The surface our binder covers is mostly helical, with small hydrophobic patches set among aromatic, polar and charged side chains. It belongs to a SigE family RNA polymerase sigma factor from Fodinibacter luteus.

Here is the target: MRAREEERYVRFVAERHAGLYRTAFLLTGNHHTAQDAVQSTLVKVYTSWKRVRRADRPVAYVHRMLANEVASMYRRRSAGEVPTERPQDLPGARRHAGPEERLVQAPALWCALQDLSERQRAVVVLRYYADLSEAEIADTLGIAPGTVKAHAHAALAALGATLRATDPFAQTRVEEAT

And here is our starting design, a 68-residue minibinder: MIEKLKKIYKKSVYYFARGLLKILKMMKKADKKEKKKLQKFYEKLNKFFSIFSRTFFELAYKFEEKEK

Here is the predicted structure of the unmutated complex.
């Protein structure tokens, strides 16, 4: 990669890291896992930089790469190959998302997402925060497109119910997609 | 206020990205032993920036939700 393309890569990362991190955190519920997934994804973006640059939607393309990385991490975790944080450190009944005593209402969307099944959460996050099409989500998760629709429907219904029962934080989905 | 925080974060990510890029360039030329050392540095960069990313995410989320 030449110096000019290296600077373009670095600027792309500077502009997009916050959004990628948010997507990864919403998918995983773990700050270290989220950053791990983002850094791994950025390595793949580096090695595929020409392909990323030529994509019709480069940012969405990279979010798909990120989603694939997260899915791969979960497959390895299911096999017991790569330990992430210990399971008891994951979001549960105890205080979630690390030291969040300052985030009084911050976790409302996060808590609602935790009530979803892993597949439902992945579908919603990829659809609305990563701007992937249903077909792209289906490919990424290895499920049928009809199943993506069903999970999206169930997840939105559940999120709506949970968020109506709590704070009107429901509109935090407006991540700076630009 | 939020713009200042975004600028600080963007500058920090810029240096993170340059650090990552340097590791990747060195890995392309590295032998097996050097790749192991670079992998440890890659992991240290990841851990360091994980703490930073978490802090910024929590602050930015707080600021972005401020008006309603």
């Amino acid at each position: 990669m030449r110096a000019r393309e290296e600077e373009r890569y670095v600027r792309f990362v500077a502009e997009r890291h916050a959004g990628l991190y948010r997507t990864a955190f919403l998918l995983t519920g773990n700050h270290h896992t989220a950053q791990d997934a983002v850094q791994s994804t950025l390595v793949k973006v580096y090695t595929s930089w020409k392909r990323v640059r030529r994509a019709d939607r480069p940012v969405a393309y990279v979010h798909r790469m990120l989603a694939n990385e997260v899915a791969s991490m979960y497959r390895r975790r299911s096999a017991g190959e790569v330990p992430t944080e210990r399971p008891q450190d994951l979001p549960g009944a105890r205080r979630h998302a690390g030291p969040e005593e300052r985030l009084v209402q911050a976790p409302a969307l996060w808590c609602a997402l935790q009530d979803l099944s892993e597949r439902q959460r992945a579908v919603v996050v990829l659809r609305y925060y990563a701007d992937l099409s249903e077909a792209e989500i289906a490919d990424t998760l290895g499920i049928a497109p009809g199943t993506v629709k069903a999970h999206a429907h169930a997840a939105l219904a559940a999120l709506g119910a949970t968020l109506r029962a709590t704070d009107p934080f429901a509109q935090t989905r407006v991540e700076e997609a630009t | 206020m939020i713009e200042k925080l975004k600028k600080i974060y963007k500058k920090s990510v810029y240096y993170f990205a340059r650090g990552l890029l340097k590791i990747l360039k060195m890995m392309k030329k590295a032998d097996k032993k050097e790749k192991k050392k670079l992998q440890k540095f890659y992991e240290k960069l990841n851990k360091f920036f994980s703490i930073f990313s978490r802090t910024f995410f929590e602050l930015a989320y707080k600021f972005e939700e401020k008006e309603k």

The binder's first helix runs from the target's E6 and Y46 across V10 and V13 to H17. Its second passes the target's Q39, D36 and Q35 to reach Y21, F25 and H31. Every structure and outcome here is computed, and none has been tested at the bench. Each trial adds mutations to the running best, which changes only when a variant beats it.

## Trial 1

F16K+N46W is predicted to diminish binding sharply. The binder's F16 normally lies against the target's H17 and Q39, while its N46 hydrogen-bonds to the target's D36. The variant has no reliable placement, so we can only infer that a charge in the first spot, or a bulky ring in the second, fits poorly.

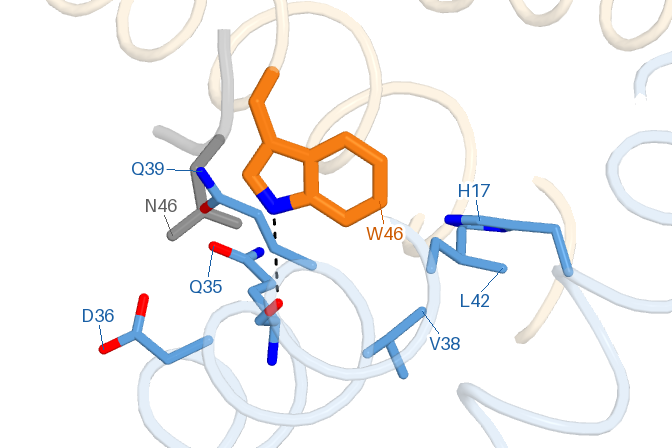
N46W near the target's Q35, D36 and Q39, with the old side chain gray, the new one orange and target residues blue. Dashes in these pictures mark polar contacts in a single prediction; only those that persist from model to model count as bonds in the text.

## Trial 2

With R54K+Y61D, predicted binding is essentially unchanged. Lysine keeps arginine's charge and its contact with the target's H31. Binder position 61 goes from grazing the target's A106 and P107 to grazing R22 and W110, so the tyrosine apparently contributes little. We keep the starting design.

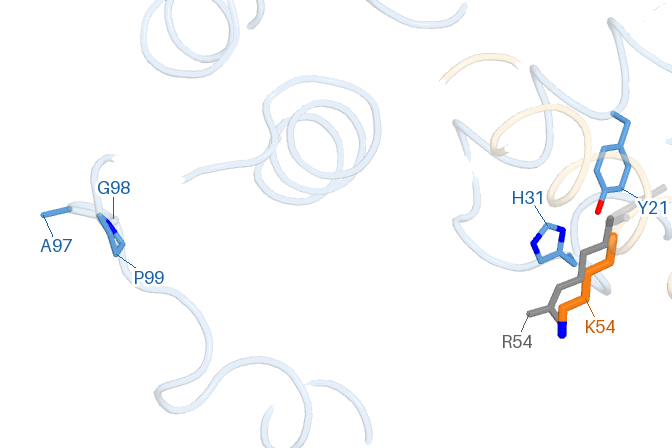
R54K near the target's Y21 and H31.

## Trial 3

Y14E+N46K+R54L is predicted to diminish binding. The new lysine forms a salt bridge with the target's D36, but binder position 14 loses its hydrogen bond to the target's E7. The whole binder also shifts, parting its F16 from the target's H17, and its L20 from Q39. An attractive charge pair may not repay that disturbance.

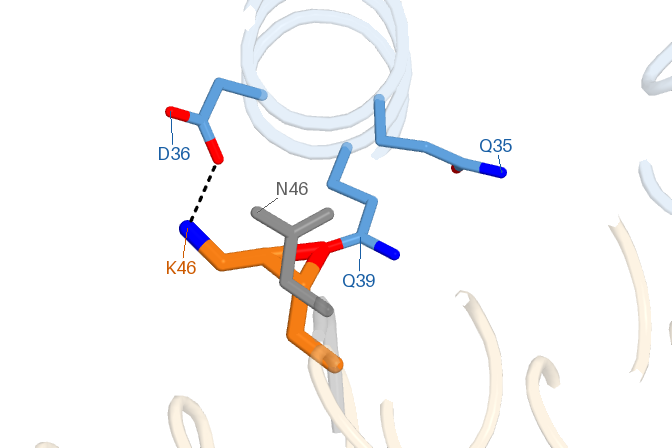
N46K with the target's Q35, D36 and Q39.

## Trial 4

Next comes Y14F+S50N+S53L+R54F, which is predicted to diminish binding. Without its hydroxyl, binder residue 14 cannot hydrogen-bond to the target's E7. Leucine 53 meets the target's H17 instead of Y21, and the binder's K10 loses its salt bridge to E15. Larger side chains at 50 and 53 may alter the fit, though no mutation is isolated.

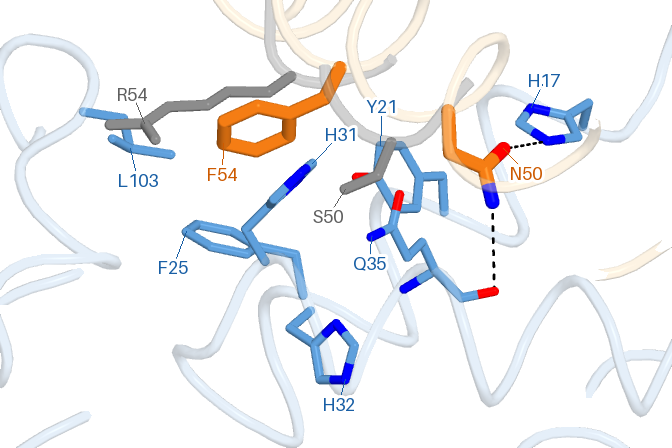
S50N and R54F around the target's Y21, H31 and Q35.

## Trial 5

For L24F+E58Q, the prediction is diminished binding. The binder's L24 ordinarily nestles against the target's V43 and Y46, and its E58 touches the target's L103. A rigid ring may be too much for the leucine's place, but the variant's position is too uncertain to tell.

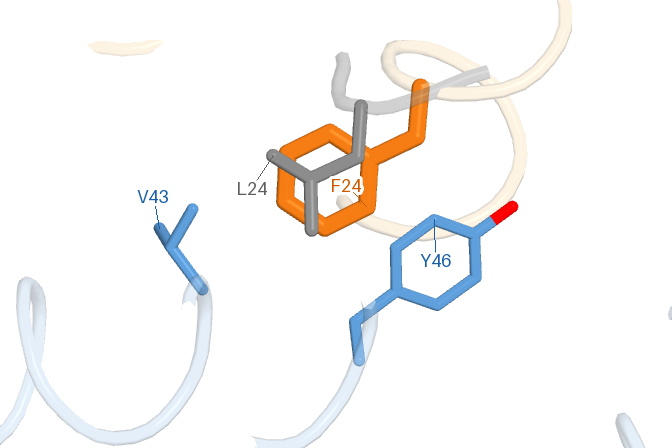
L24F beside the target's V43 and Y46.

## Trial 6

K10R+K25L+L45V+F57A is predicted to diminish binding greatly. No dependable complex emerges, so consider what is removed. Alanine cannot cover the target's Y21, R22, F25 and H31 as the binder's F57 does, and leucine cannot replace the salt bridge from the binder's K25 to the target's E6. Either loss could matter.

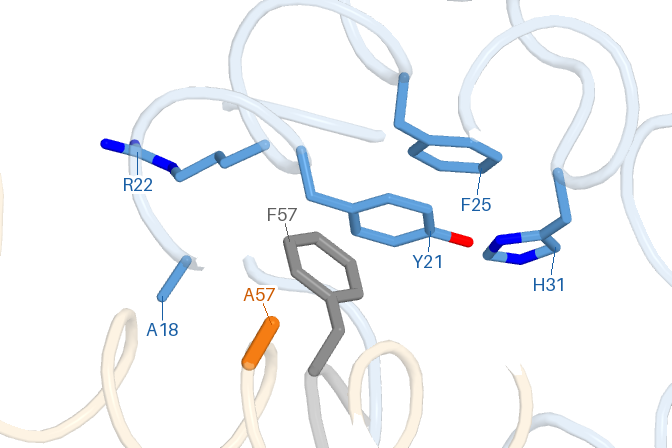
F57A facing the target's Y21, R22, F25 and H31.

## Trial 7

F49T+R54N leaves predicted binding about where it was. Threonine touches the target's Q35 in place of H17, and asparagine still reaches H31. The binder's K10 loses its salt bridge, while its L20 and L21 pick up the target's L42 and Y9, respectively. These changes may cancel out, and we stay with the starting design.

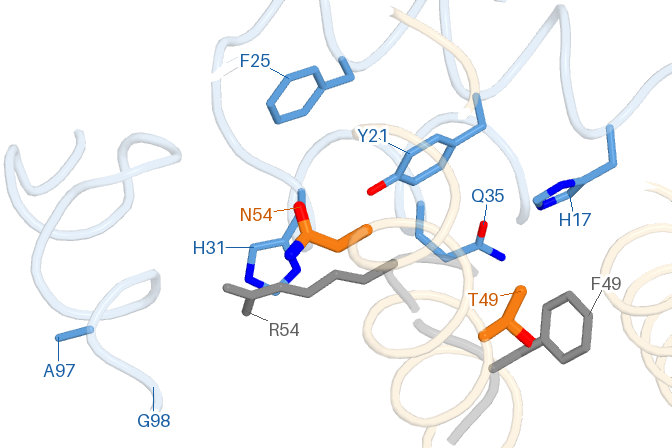
R54N and F49T near the target's H17, H31 and Q35.

## Trial 8

A steep drop in binding is predicted for N46A+F57M+E58I. Alanine cannot make the binder's hydrogen bond to the target's D36, and methionine offers no flat ring to the target's Y21 and F25. Both explanations are inferences, since the binder finds no convincing position.

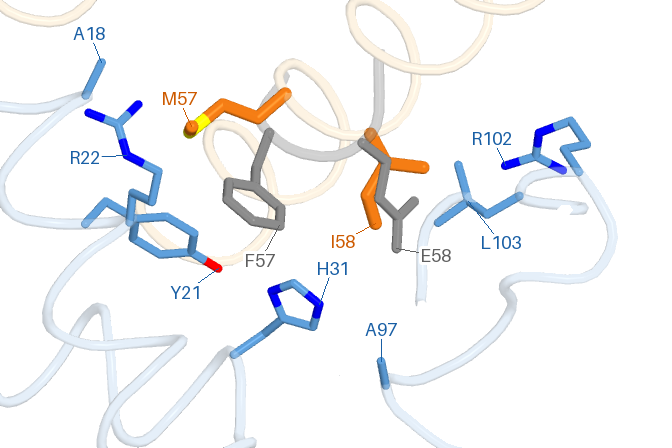
F57M and E58I, laid onto the earlier design's pose, near the target's Y21, R22, H31 and L103.

## Trial 9

R18K+L24E+F49E+S53A is predicted to diminish binding severely. The binder's L24 and F49 rest on the target's V43 and Y46, and on H17, respectively. Both become glutamates, which are costly to strip of water. That is a plausible cause, although we have no trustworthy structure to inspect.

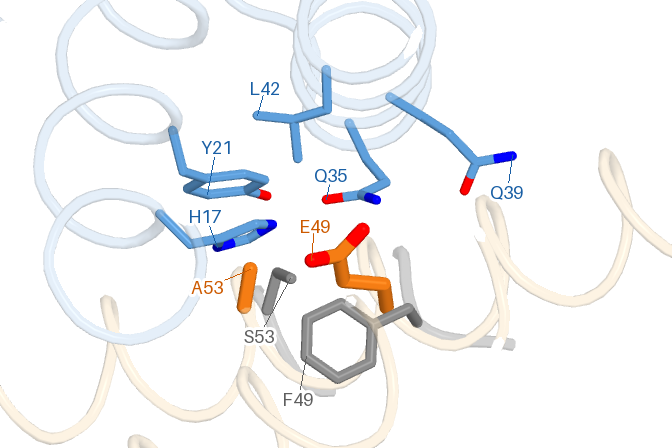
S53A and F49E, laid onto the earlier design's pose, near the target's H17, Y21 and Q35.

## Trial 10

We turn to Y14P+L24K+Y42P+E58I, predicted to diminish binding by a wide margin. The placement is again unresolved. Proline lacks the backbone hydrogen a helix needs, and here one enters each binder helix. The variant also removes the binder's Y42 ring from the target's Q39 and V43, and puts a charge where leucine met V43 and Y46.

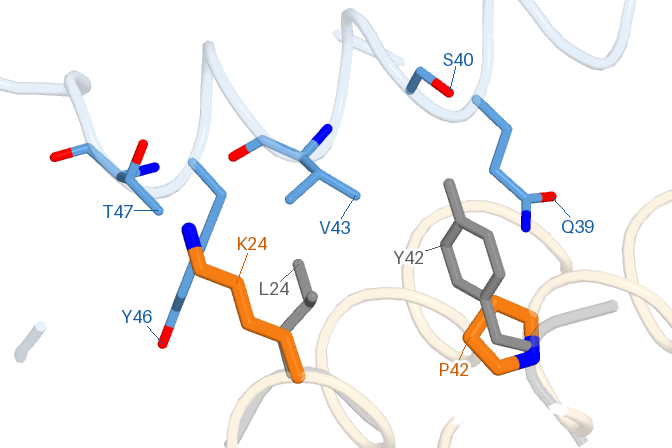
L24K and Y42P, laid onto the earlier design's pose, near the target's Q39, V43 and Y46.

## Trial 11

Predicted binding falls a long way with L45F+N46D+F49V+S53Q. The binder's N46, a hydrogen-bond partner for the target's D36, becomes a negative charge likely to repel it. With other mutations alongside and no settled binding geometry, that remains a suspicion.

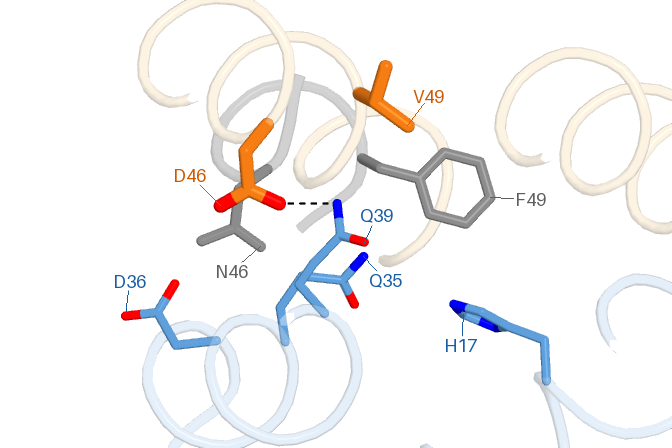
N46D and F49V near the target's H17, D36 and Q39.

## Trial 12

L21I+F57Y+Y61D+E64G is predicted to boost binding. Isoleucine keeps the target's E6 and Y46 and adds its Y9, while the binder's L20 gains the target's V43. Tyrosine 57 preserves the ring contacts with the target's Y21, R22, F25 and H31. Binder residues 61 and 64 have little or no contact. Better hydrophobic packing may explain the gain, and all four mutations enter the running best.

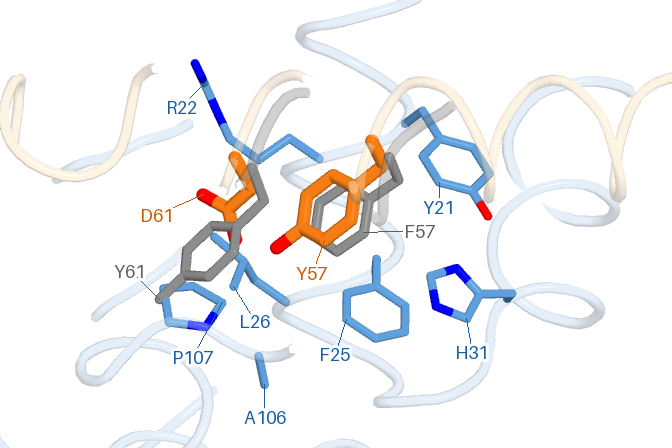
F57Y and Y61D near the target's Y21, R22, F25 and P107.

## Trial 13

K10Q+R18I+Y42N+K68G is predicted to diminish binding. The binder gives up salt bridges from K10 to the target's E15, and from R18 to the target's E6 and E7. Asparagine 42 hydrogen-bonds to the target's Q39 but misses V43. Losing both charge pairing and ring coverage probably contributes.

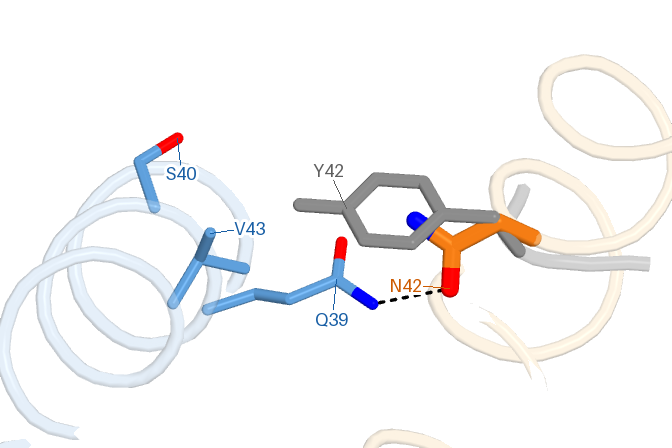
Y42N beside the target's Q39, S40 and V43.

## Trial 14

With Y14E+F49M+E65A, we get a predicted boost in binding. Flexible methionine reaches both the target's H17 and Q35, where phenylalanine met only H17, which may help. Glutamate 14 keeps the target's V10 but loses E7, and binder position 65 has no lasting contact. Y14E also appeared in trial 3, so its companions evidently matter. All three are carried forward.

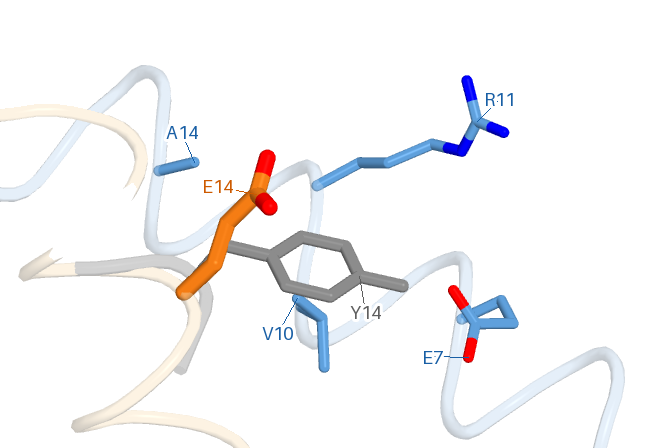
Y14E near the target's E7, V10 and R11.

## Trial 15

K25F+D61A is predicted to diminish binding. The binder's K25 forms a salt bridge with the target's E6, whereas phenylalanine finds no steady partner. Alanine 61 still touches the target's P107, as aspartate does. The lost bridge is the visible suspect, though the aspartate's charge may count too.

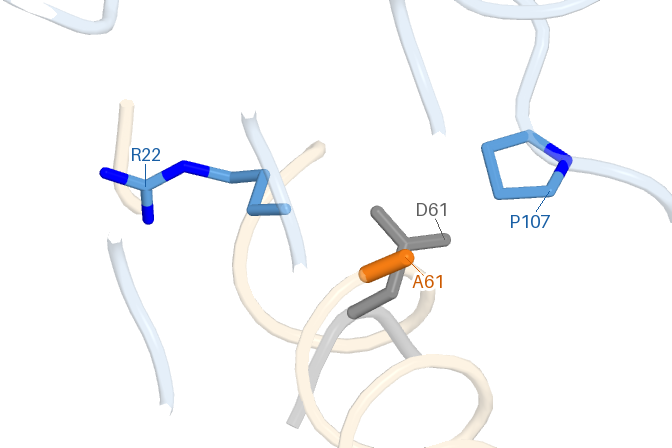
D61A with the target's R22 and P107.

## Trial 16

A boost in binding is predicted for V13A+A60Y. The binder's alanine 13 stays against the target's V13 and H17 but lets go of A14, and tyrosine 60 only brushes the target's R22. The contacts do not really explain the gain, though alanine generally suits helices better than valine. Both mutations join the running best.

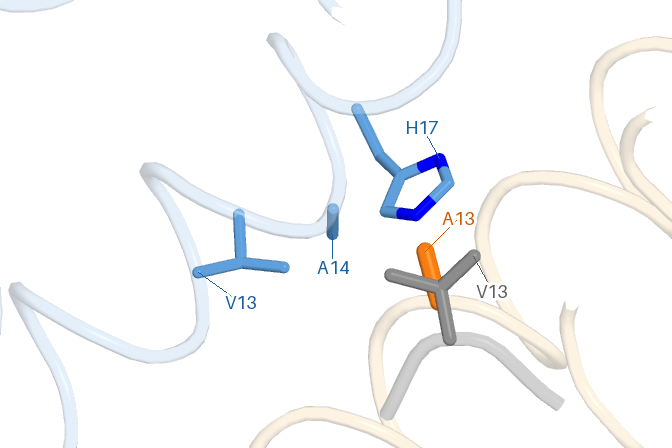
V13A facing the target's V13, A14 and H17.

## Trial 17

R54L+Y57M is predicted to diminish binding. Leucine keeps the target's H31 and adds E100 and V104. Methionine retains the target's Y21 and F25 but loses R22 and W110, which the tyrosine reaches in the running best. The binder's S53 also loses a hydrogen bond to the target's Q35. The added contacts apparently cannot offset these losses.

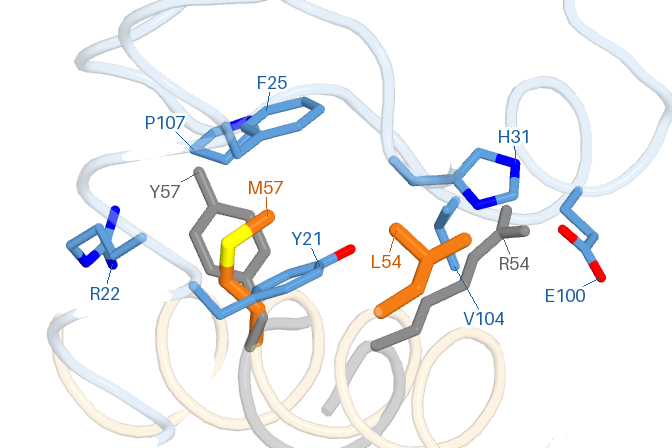
Y57M and R54L among the target's Y21, R22, F25, H31 and V104.

## What this target wants

Our best design comes from trial 16 and carries V13A+Y14E+L21I+F49M+F57Y+A60Y+Y61D+E64G+E65A. It is predicted to bind far better than the start, with a confidently modelled interface.

Its sequence is: MIEKLKKIYKKSAEYFARGLIKILKMMKKADKKEKKKLQKFYEKLNKFMSIFSRTFYELYDKFGAKEK

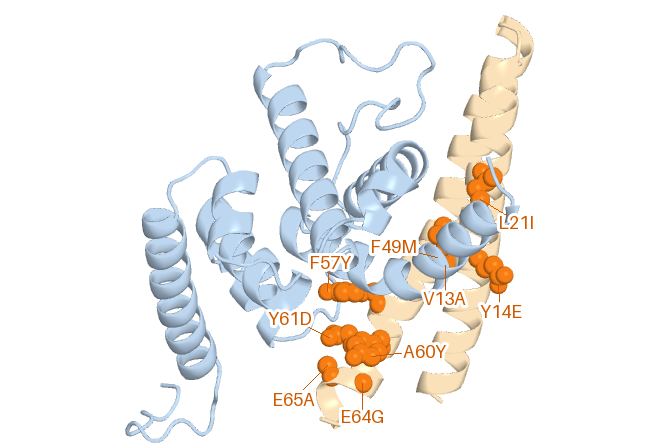
The final complex, with the target pale blue, the binder pale orange and side chains that differ from the start as orange spheres.

Because mutations always come in groups, we read patterns here. On the binder's first helix, the predictions favor positive charges at 10, 18 and 25, facing the target's E15, E7 and E6. They favor alanine at 13 and phenylalanine at 16 beside the target's H17, and isoleucine at 21 and leucine at 24 against its Y46.

On the second helix, they favor tyrosine at 42 over the target's Q39 and V43, asparagine at 46 for its D36, methionine at 49 between its H17 and Q35, and serine at 53. Binder position 57 wants an aromatic ring against the target's Y21, R22 and F25, with aspartate 61 nearby hydrogen-bonding to the target's W110. Position 54 accepts several polar side chains, while every variant with a hydrophobic one fares worse.

Finally, the predictions argue against prolines in the helices, charges at binder positions 16 and 24, replacing N46, removing the ring at 57, and giving up salt bridges to the target's glutamates.